# Reshaping a nanobody against a YchJ-like protein

Our target was the YchJ-like middle NTF2-like domain-containing protein from Oxalobacter.

Target sequence: MSKTEQKACPCGNPSYADCCQPYLEGKARPPDAVSLMRSRYTAYVLENEEYLRLTWAEENRPSGVIIEKKQPTKWIGLKILRDQEHEDRATVEFIASYKVNGRMQKLHEISRFVKEGSEWVYFDGTYF

Starting nanobody, numbered sequentially along the chain: DVQLVESGGGLVHPGGSLRLSCAASGRTSSINAMGWFRQAPGKDREFVAAINLNSGRTYYADSVQGRFTISRDNDKNSVYLQMNSLKPEDTAVYYCAAQRPFFGGLSESLASYWGRGTQVTVSS

Modelled complex:
């Protein structure tokens, strides 16, 4: 029995192997916006830039660096508050906790998601 | 790192116009949004306007919708804020801000880079 089989998911679910790992490894696609949101949060935690680009709506995809290693963000936790899904559009409201320069911060965002073809992708969030 | 330099602030009568500029330099490929916040004396800094640097989508606070227009010039790594129909309530220090690609939005808590600010004063 390996310790990776018992490893908690960074997104807050009990098992990384049964939650975000298949998505980050490309073995499966998130079936809904909440799963995509959790997997993208985990990708930030694990600094998986390729997954973040793959799951970003092409129109809004950053052209430059997504994960800055010189001033890393330490993500502490994720709390999903609510979600709505209708046809090919969805929103997920969440709070992400993180540390920068030793100070705790919270990001409260409503993320919008759309389908490109059959796959959910991240579109944008609130500007505030 | 990215440096942001604002310009264009000043004194103007109510009903007047000003155009703020913010030039970004350095590792500008590491940012995906730019925008403006403002802080009046004794008040919290508040969101004014933002633009997504990839899509060009624009966002405005309700208090400035229809009066302010944000725009960009990608060749000069600059954003502009055209402020029309200025009111005394618009008096504030205006800060340029930019964000690395975190969850998509430009928020005060996630803005990675800040300018030093430029004063806008609207008075008779």
């Amino acid at each position: 029995m390996s310790k990776t089989e018992q490893k908690a998911c960074p997104c807050g679910n009990p098992s990384y192997a049964d939650c975000c790992q298949p998505y980050l490894e490309g073995k499966a696609r998130p079936p809904d916006a909440v799963s995509l949101m959790r997997s993208r949060y985990t990708a930030y935690v694990l600094e998986n830039e390729e997954y973040l680009r793959l799951t970003w709506a092409e129109e809004n995809r950053p052209s430059g660096v997504i994960i800055e290693k010189k001033q890393p963000t330490k993500w502490i936790g994720l709390k999903i508050l609510r979600d709505q899904e209708h046809e090919d559009r969805a929103t997920v409201e969440f709070i992400a906790s993180y540390k920068v320069n030793g100070r705790m911060q919270k990001l409260h965002e409503i993320s919008r998601f759309v389908k490109e073809g059959s796959e959910w992708v991240y579109f944008d969030g609130t500007y505030f | 790192d990215v440096q942001l330099v604002e310009s264009g602030g000043g004194l103007v009568h109510p009903g007047g116009s000003l155009r703020l500029s913010c030039a970004a330099s350095g590792r500008t490929s590491s940012i995906n949004a730019m925008g403006w916040f403002r802080q009046a004396p004794g008040k919290d800094r508040e969101f004014v306007a933002a633009i997504n640097l990839n899509s060009g989508r624009t966002y405005y606070a309700d208090s400035v919708q229809g009066r302010f227009t944000i725009s960009r010039d990608n060749d000069k790594n600059s954003v502009y804020l055209q402020m029309n129909s200025l009111k005394p309530e618009d008096t504030a220090v205006y800060y340029c801000a930019a964000q690395r690609p975190f969850f998509g939005g430009l928020s005060e808590s996630l803005a990675s880079y800040w300018g030093r600010g430029t004063q806008v004063t609207v008075s008779s």

Every structure and binding effect here, however plausible, was computed rather than measured.

## 1. F102D+G104L

We began in the binder's CDR3, where Phe102 grazed target Tyr44 and Thr73, and the Gly104 backbone hydrogen-bonded to target Tyr122 and Tyr127. The mutant's predicted grip was far looser than before, with no reliable pose. A buried charge or a crowded loop could have been responsible.

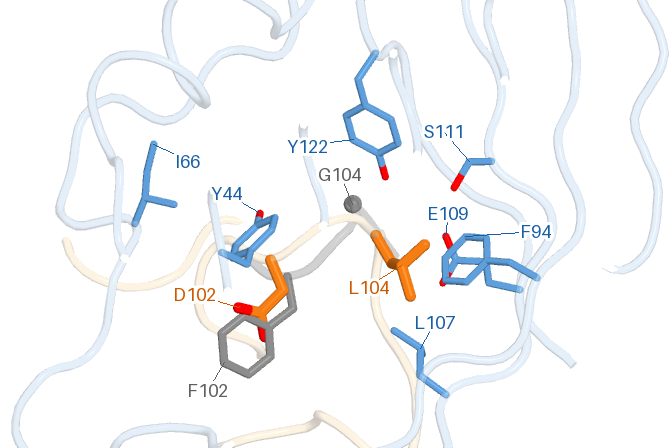
F102D+G104L near target Tyr44, Glu109 and Tyr122, with old side chains gray, new ones orange and target residues blue. Throughout, dashed lines are the polar contacts of just the one model drawn; the description keeps to bonds found in a majority of the models.

## 2. S30R

In CDR1, Ser30 only brushed target Val65. This mutant was predicted to bind about as well as the starting design, which we kept. Arg30 formed a salt bridge with target Glu68, perhaps too exposed to water to add much.

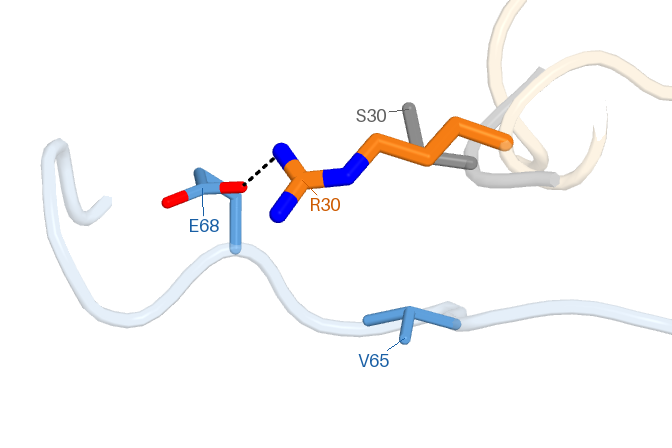
S30R beside target Val65 and Glu68.

## 3. N52R+R57S

In CDR2, Asn52 skimmed target Asn60 and Tyr127, while Arg57 rested on target Phe123, near the like-charged Arg112. The computed effect on binding was strongly detrimental, and no convincing pose emerged. Possibly position 52 lacked room for arginine.

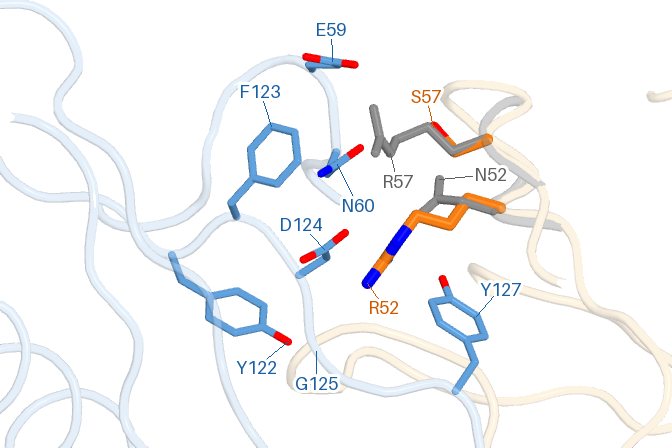
N52R+R57S laid onto the earlier pose, near target Asn60, Phe123 and Tyr127.

## 4. S55I+F102H+G104P+S107T

Ser55 hydrogen-bonded to target Asn60, Phe102 grazed target Tyr44, Gly104 bonded to target Tyr122 and Tyr127, and Ser107 leaned on target Phe128. The modelled grip was much looser, without a dependable pose. Proline removes a backbone hydrogen-bond donor, which made G104P one suspect among four.

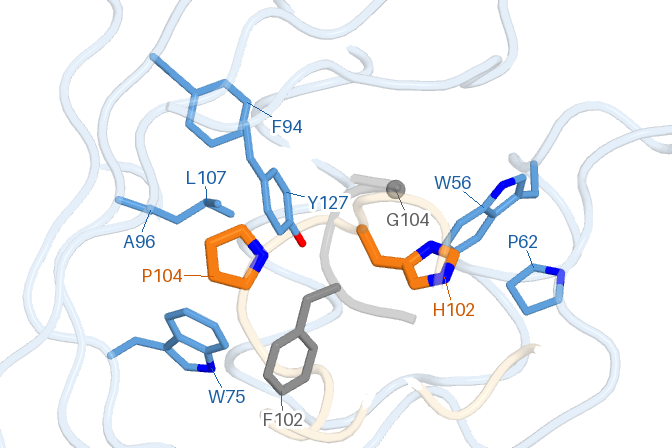
F102H+G104P near target Trp75, Phe94 and Tyr127.

## 5. R57S+G105S

Arg57 lay against target Phe123, and CDR3's Gly105 lightly touched target Glu109, Tyr122 and Gly125 through Tyr127. This mutant was predicted to be a far weaker binder than the start. It could not be placed reliably, perhaps because even serine crowded position 105.

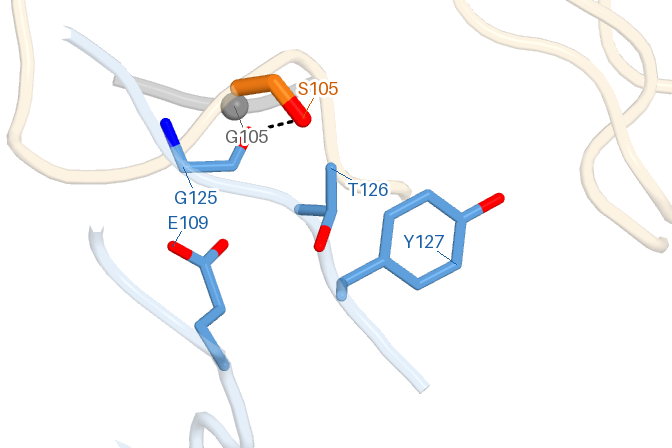
G105S beside target Glu109, Gly125 and Thr126.

## 6. N54H

CDR2's Asn54 skirted the target from Glu59 to Ser63. The predicted effect on binding was detrimental. His54 settled against target Asn60, and binder Tyr59 against target Asp124, but those added contacts did not explain the loss.

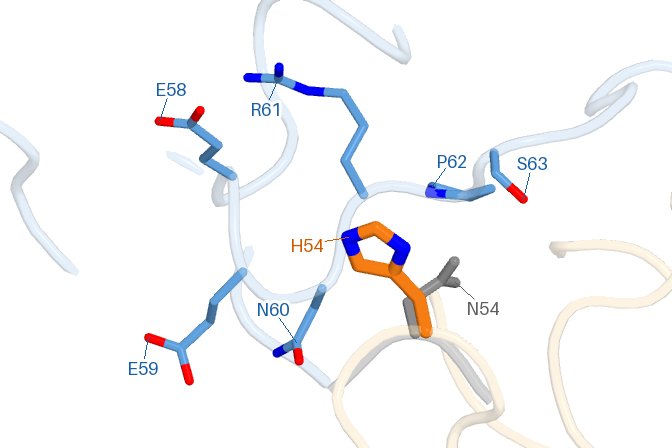
N54H along target Glu59, Asn60 and Arg61.

## 7. S55G+R57H

Ser55 still bonded to target Asn60, and Arg57 still sat by target Phe123 and Arg112. The predicted grip was tighter, making this the best design so far. Both new residues hydrogen-bonded to target Glu59, Gly55 backbone to backbone, and His57 kept the Phe123 contact. Binder Phe102 also gained contacts with target Tyr44 and Tyr98, though Gly104 lost its bond to target Tyr122. Less charge repulsion plausibly helped, but neither mutation was tested alone.

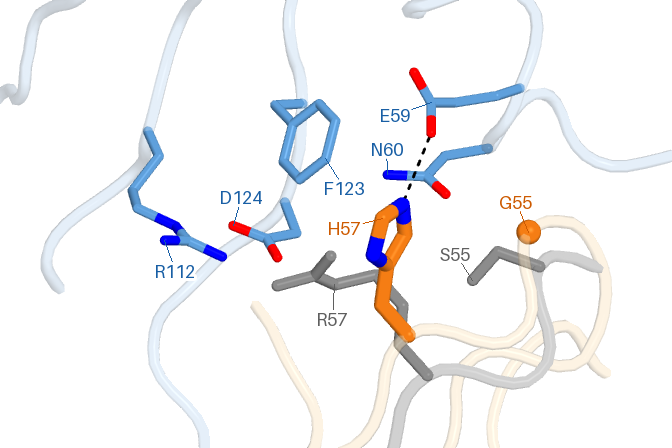
S55G+R57H near target Glu59, Arg112 and Phe123.

## 8. N32Y+G55S+F102L+L110H

In that new design, CDR1's Asn32 barely reached target Trp56 and Pro62, and Gly55 bonded to target Glu59. Phe102 lay against target Trp75 and Tyr98, and Leu110 against target Leu107. The mutant was a stronger predicted binder, so all four mutations were carried forward.

Tyr32 now covered target Trp56 and Pro62 and hydrogen-bonded to Asp124, a double role that suits a ring bearing a hydroxyl. The restored Ser55 regained target Asn60, Leu102 nestled against target Tyr44 and Trp75, and His110 stayed on target Leu107. Tyrosine offered an attractive explanation, though its share could not be separated.

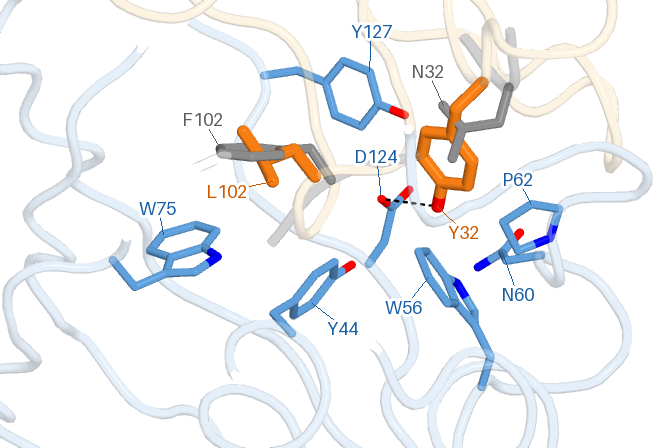
N32Y+F102L among target Trp56, Pro62, Trp75 and Asp124.

## 9. Y59F+L102G+F103H+S107D

CDR2's Tyr59 bonded to target Asp124 and touched Tyr127; Leu102 met target Tyr44 and Trp75, and Ser107 met target Phe128. Phe103 filled a pocket of target Met37, Tyr41, Tyr44, Trp75, Phe94 and Leu107. The computed effect on binding was severely detrimental, leaving no credible pose. Removing hydrophobic surface at positions 102 and 103 was a likely contributor.

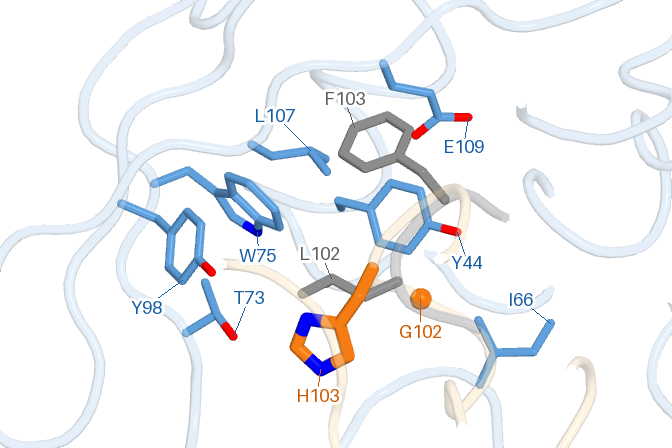
L102G+F103H near target Tyr44, Trp75 and Leu107.

## 10. Y32R+Y59I

Both binder tyrosines hydrogen-bonded to target Asp124, with Tyr32 lying on target Trp56 and Pro62, and Tyr59 on target Tyr127. The predicted grip was far looser, and the pose uncertain. Arginine and isoleucine probably could not replace the two flat rings.

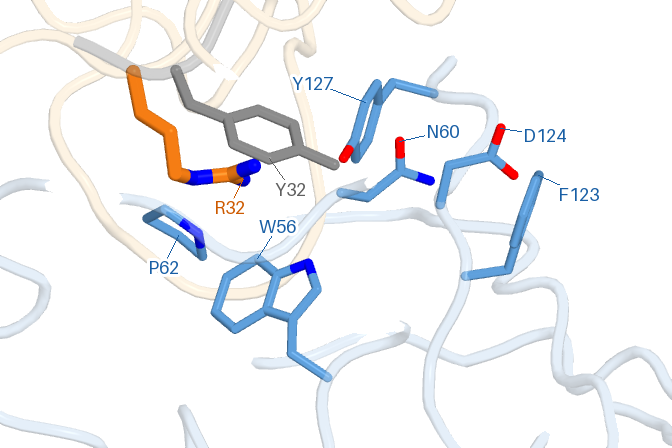
Y32R near target Trp56, Pro62 and Asp124.

## 11. S29F

CDR1's Ser29 made only glancing contact with target Gly64 and Val65. The mutant was predicted to be a far stronger binder, and became the best design so far. Phe29 pressed against target Val65, presumably shielding hydrophobic surface that serine had left exposed.

Elsewhere, binder Ala33 reached target Tyr127, and Asn52 bonded to target Asn60 and Asp124. Binder Asn54 and Tyr59 lost their hydrogen bonds to target Arg61 and Asp124, respectively.

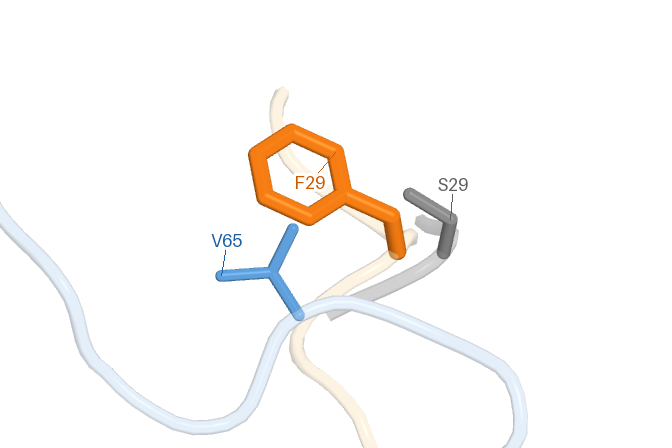
S29F beside target Val65.

## 12. G105N

The Gly105 backbone now hydrogen-bonded to target Asp124. The effect of asparagine on predicted binding was strongly detrimental. Asn105 touched target Glu109 and bonded to the Thr126 backbone, but binder Tyr32 lost target Asp124, and Ala33 lost target Tyr127. Making room for a side chain apparently cost more than it earned.

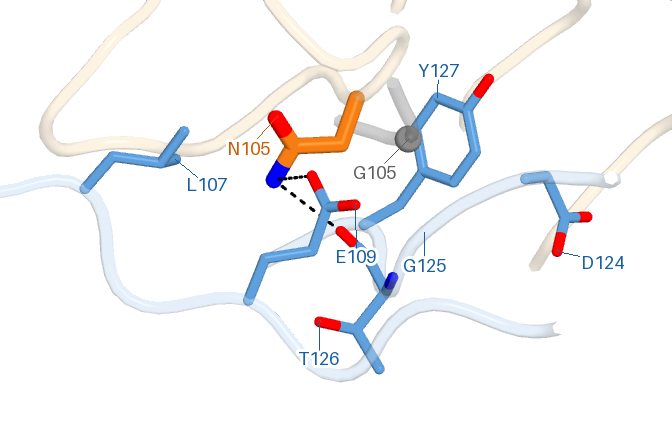
G105N among target Glu109, Asp124 and Thr126.

## 13. N54H+Y59F

Asn54 rested on target Asn60 and Arg61, and Tyr59 on target Tyr127. The modelled grip was much looser, with no trustworthy pose. Histidine had already hurt on its own and may have again; the cost of the missing hydroxyl remained unknown.

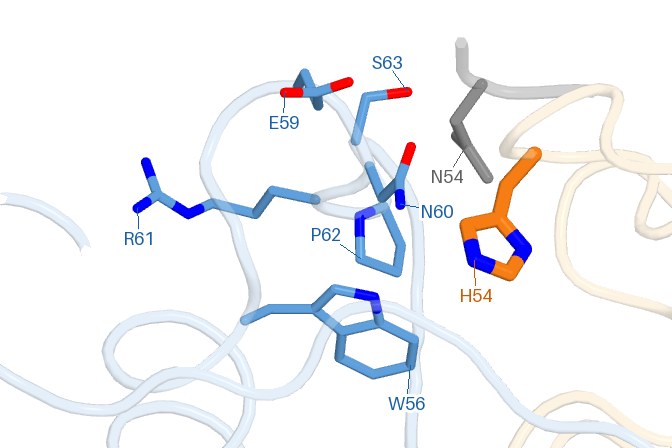
N54H near target Asn60, Arg61 and Pro62.

## 14. N54Q+R100I+L102F+G105V

Asn54 touched target Asn60 and Arg61, and Arg100 grazed target Glu68. Leu102 met target Tyr44, Trp75 and Tyr98, while Gly105 bonded to target Asp124. This was a far weaker predicted binder than the best design so far.

The pose shifted, with Gln54 on target Pro62 and Val105 scarcely reaching target Gly125. Binder Arg27 lost its salt bridge to target Glu68, and Tyr32 lost target Asp124. A branched side chain at 105 may have forced the move.

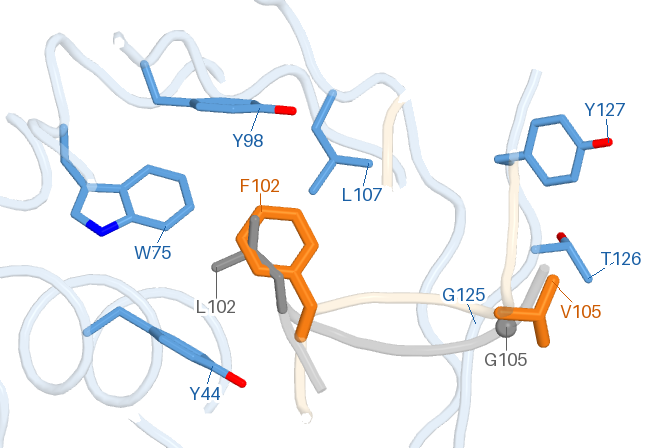
L102F+G105V near target Trp75, Tyr98 and Gly125.

## 15. L106V

CDR3's Leu106 lay on target Tyr127 and paired backbones with target Thr126 and Phe128. The computed effect on binding was sharply detrimental. Val106 kept the Tyr127 contact but lost both backbone bonds, while binder Tyr32 and Ala33 lost target Asp124 and Tyr127, respectively. Valine, shorter and branched nearer the backbone, probably seated the loop differently.

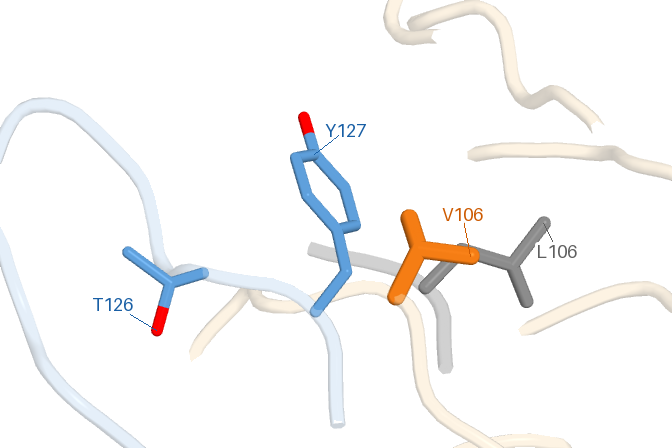
L106V beside target Thr126 and Tyr127.

## 16. Y59F+L106E

Binder Tyr59 and Leu106 both leaned on target Tyr127. The predicted grip was far looser, and no clear pose emerged. Putting a charge against that aromatic ring seemed the likelier problem, though it was not isolated.

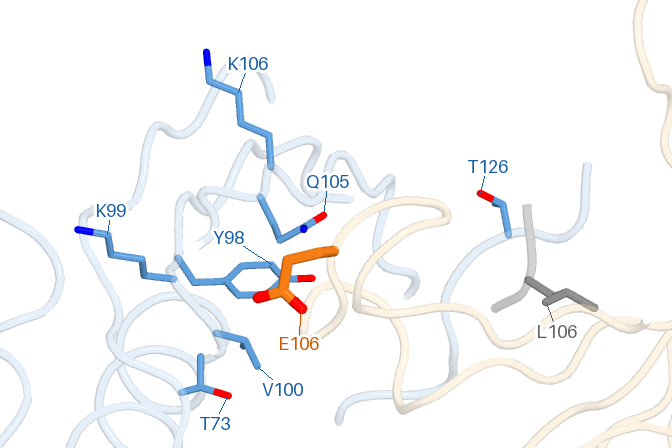
L106E laid onto the earlier pose, with target Tyr98, Lys106 and Thr126.

## 17. A33I+N52L+L102F+G105S

Ala33 touched target Tyr127, and Asn52 bonded to target Asn60, Asp124 and Tyr127. Leu102 met target Tyr44, Trp75 and Tyr98, and Gly105 bonded to target Asp124. The mutant was predicted to bind far more weakly.

Ile33 made no lasting contact, Leu52 lost asparagine's hydrogen bonds, and Tyr32 again lost target Asp124. Phe102 reached target Leu107 and Ser105 bonded to target Gly125, apparently too little to offset the broken polar network.

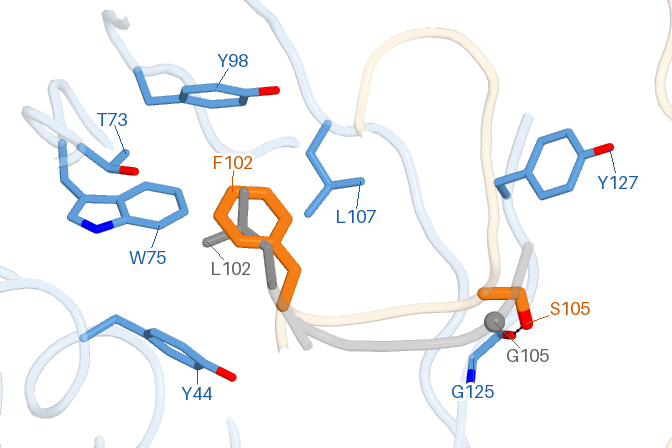
L102F+G105S near target Tyr44, Trp75 and Gly125.

## What the predictions favored

The best design overall was mutant 11, carrying S29F+N32Y+R57H+F102L+L110H. It was predicted to bind far better than the start, with a confidently modelled interface.

Final sequence: DVQLVESGGGLVHPGGSLRLSCAASGRTFSIYAMGWFRQAPGKDREFVAAINLNSGHTYYADSVQGRFTISRDNDKNSVYLQMNSLKPEDTAVYYCAAQRPLFGGLSESHASYWGRGTQVTVSS

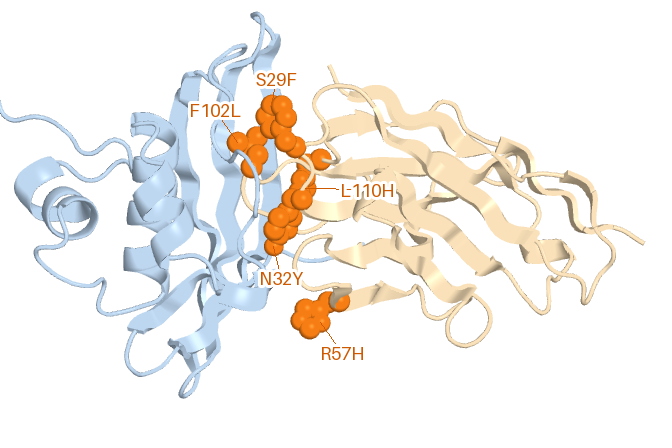
The final complex, with the target pale blue, the binder pale orange and changed side chains as orange spheres.

So what did this target want? The predictions favored hydrophobic binder residues at several sites: Phe103 in the aromatic pocket, flanked by Pro101 and Leu102; Leu106 on target Tyr127; and Phe29 on target Val65, the only gain traced to a single mutation. They also favored hydrogen-bonding side chains, with Tyr32 and Asn52 meeting target Asp124, and His57 meeting target Glu59.

They disfavored histidine at binder position 54 and valine at 106. Every mutant that replaced Gly104 or Gly105 also fared far worse, although only G105N was tested alone. The favored binder kept those glycines, avoided charge at its hydrophobic contacts, and added packing without disturbing Tyr32 or the backbone pairing along the target's tail.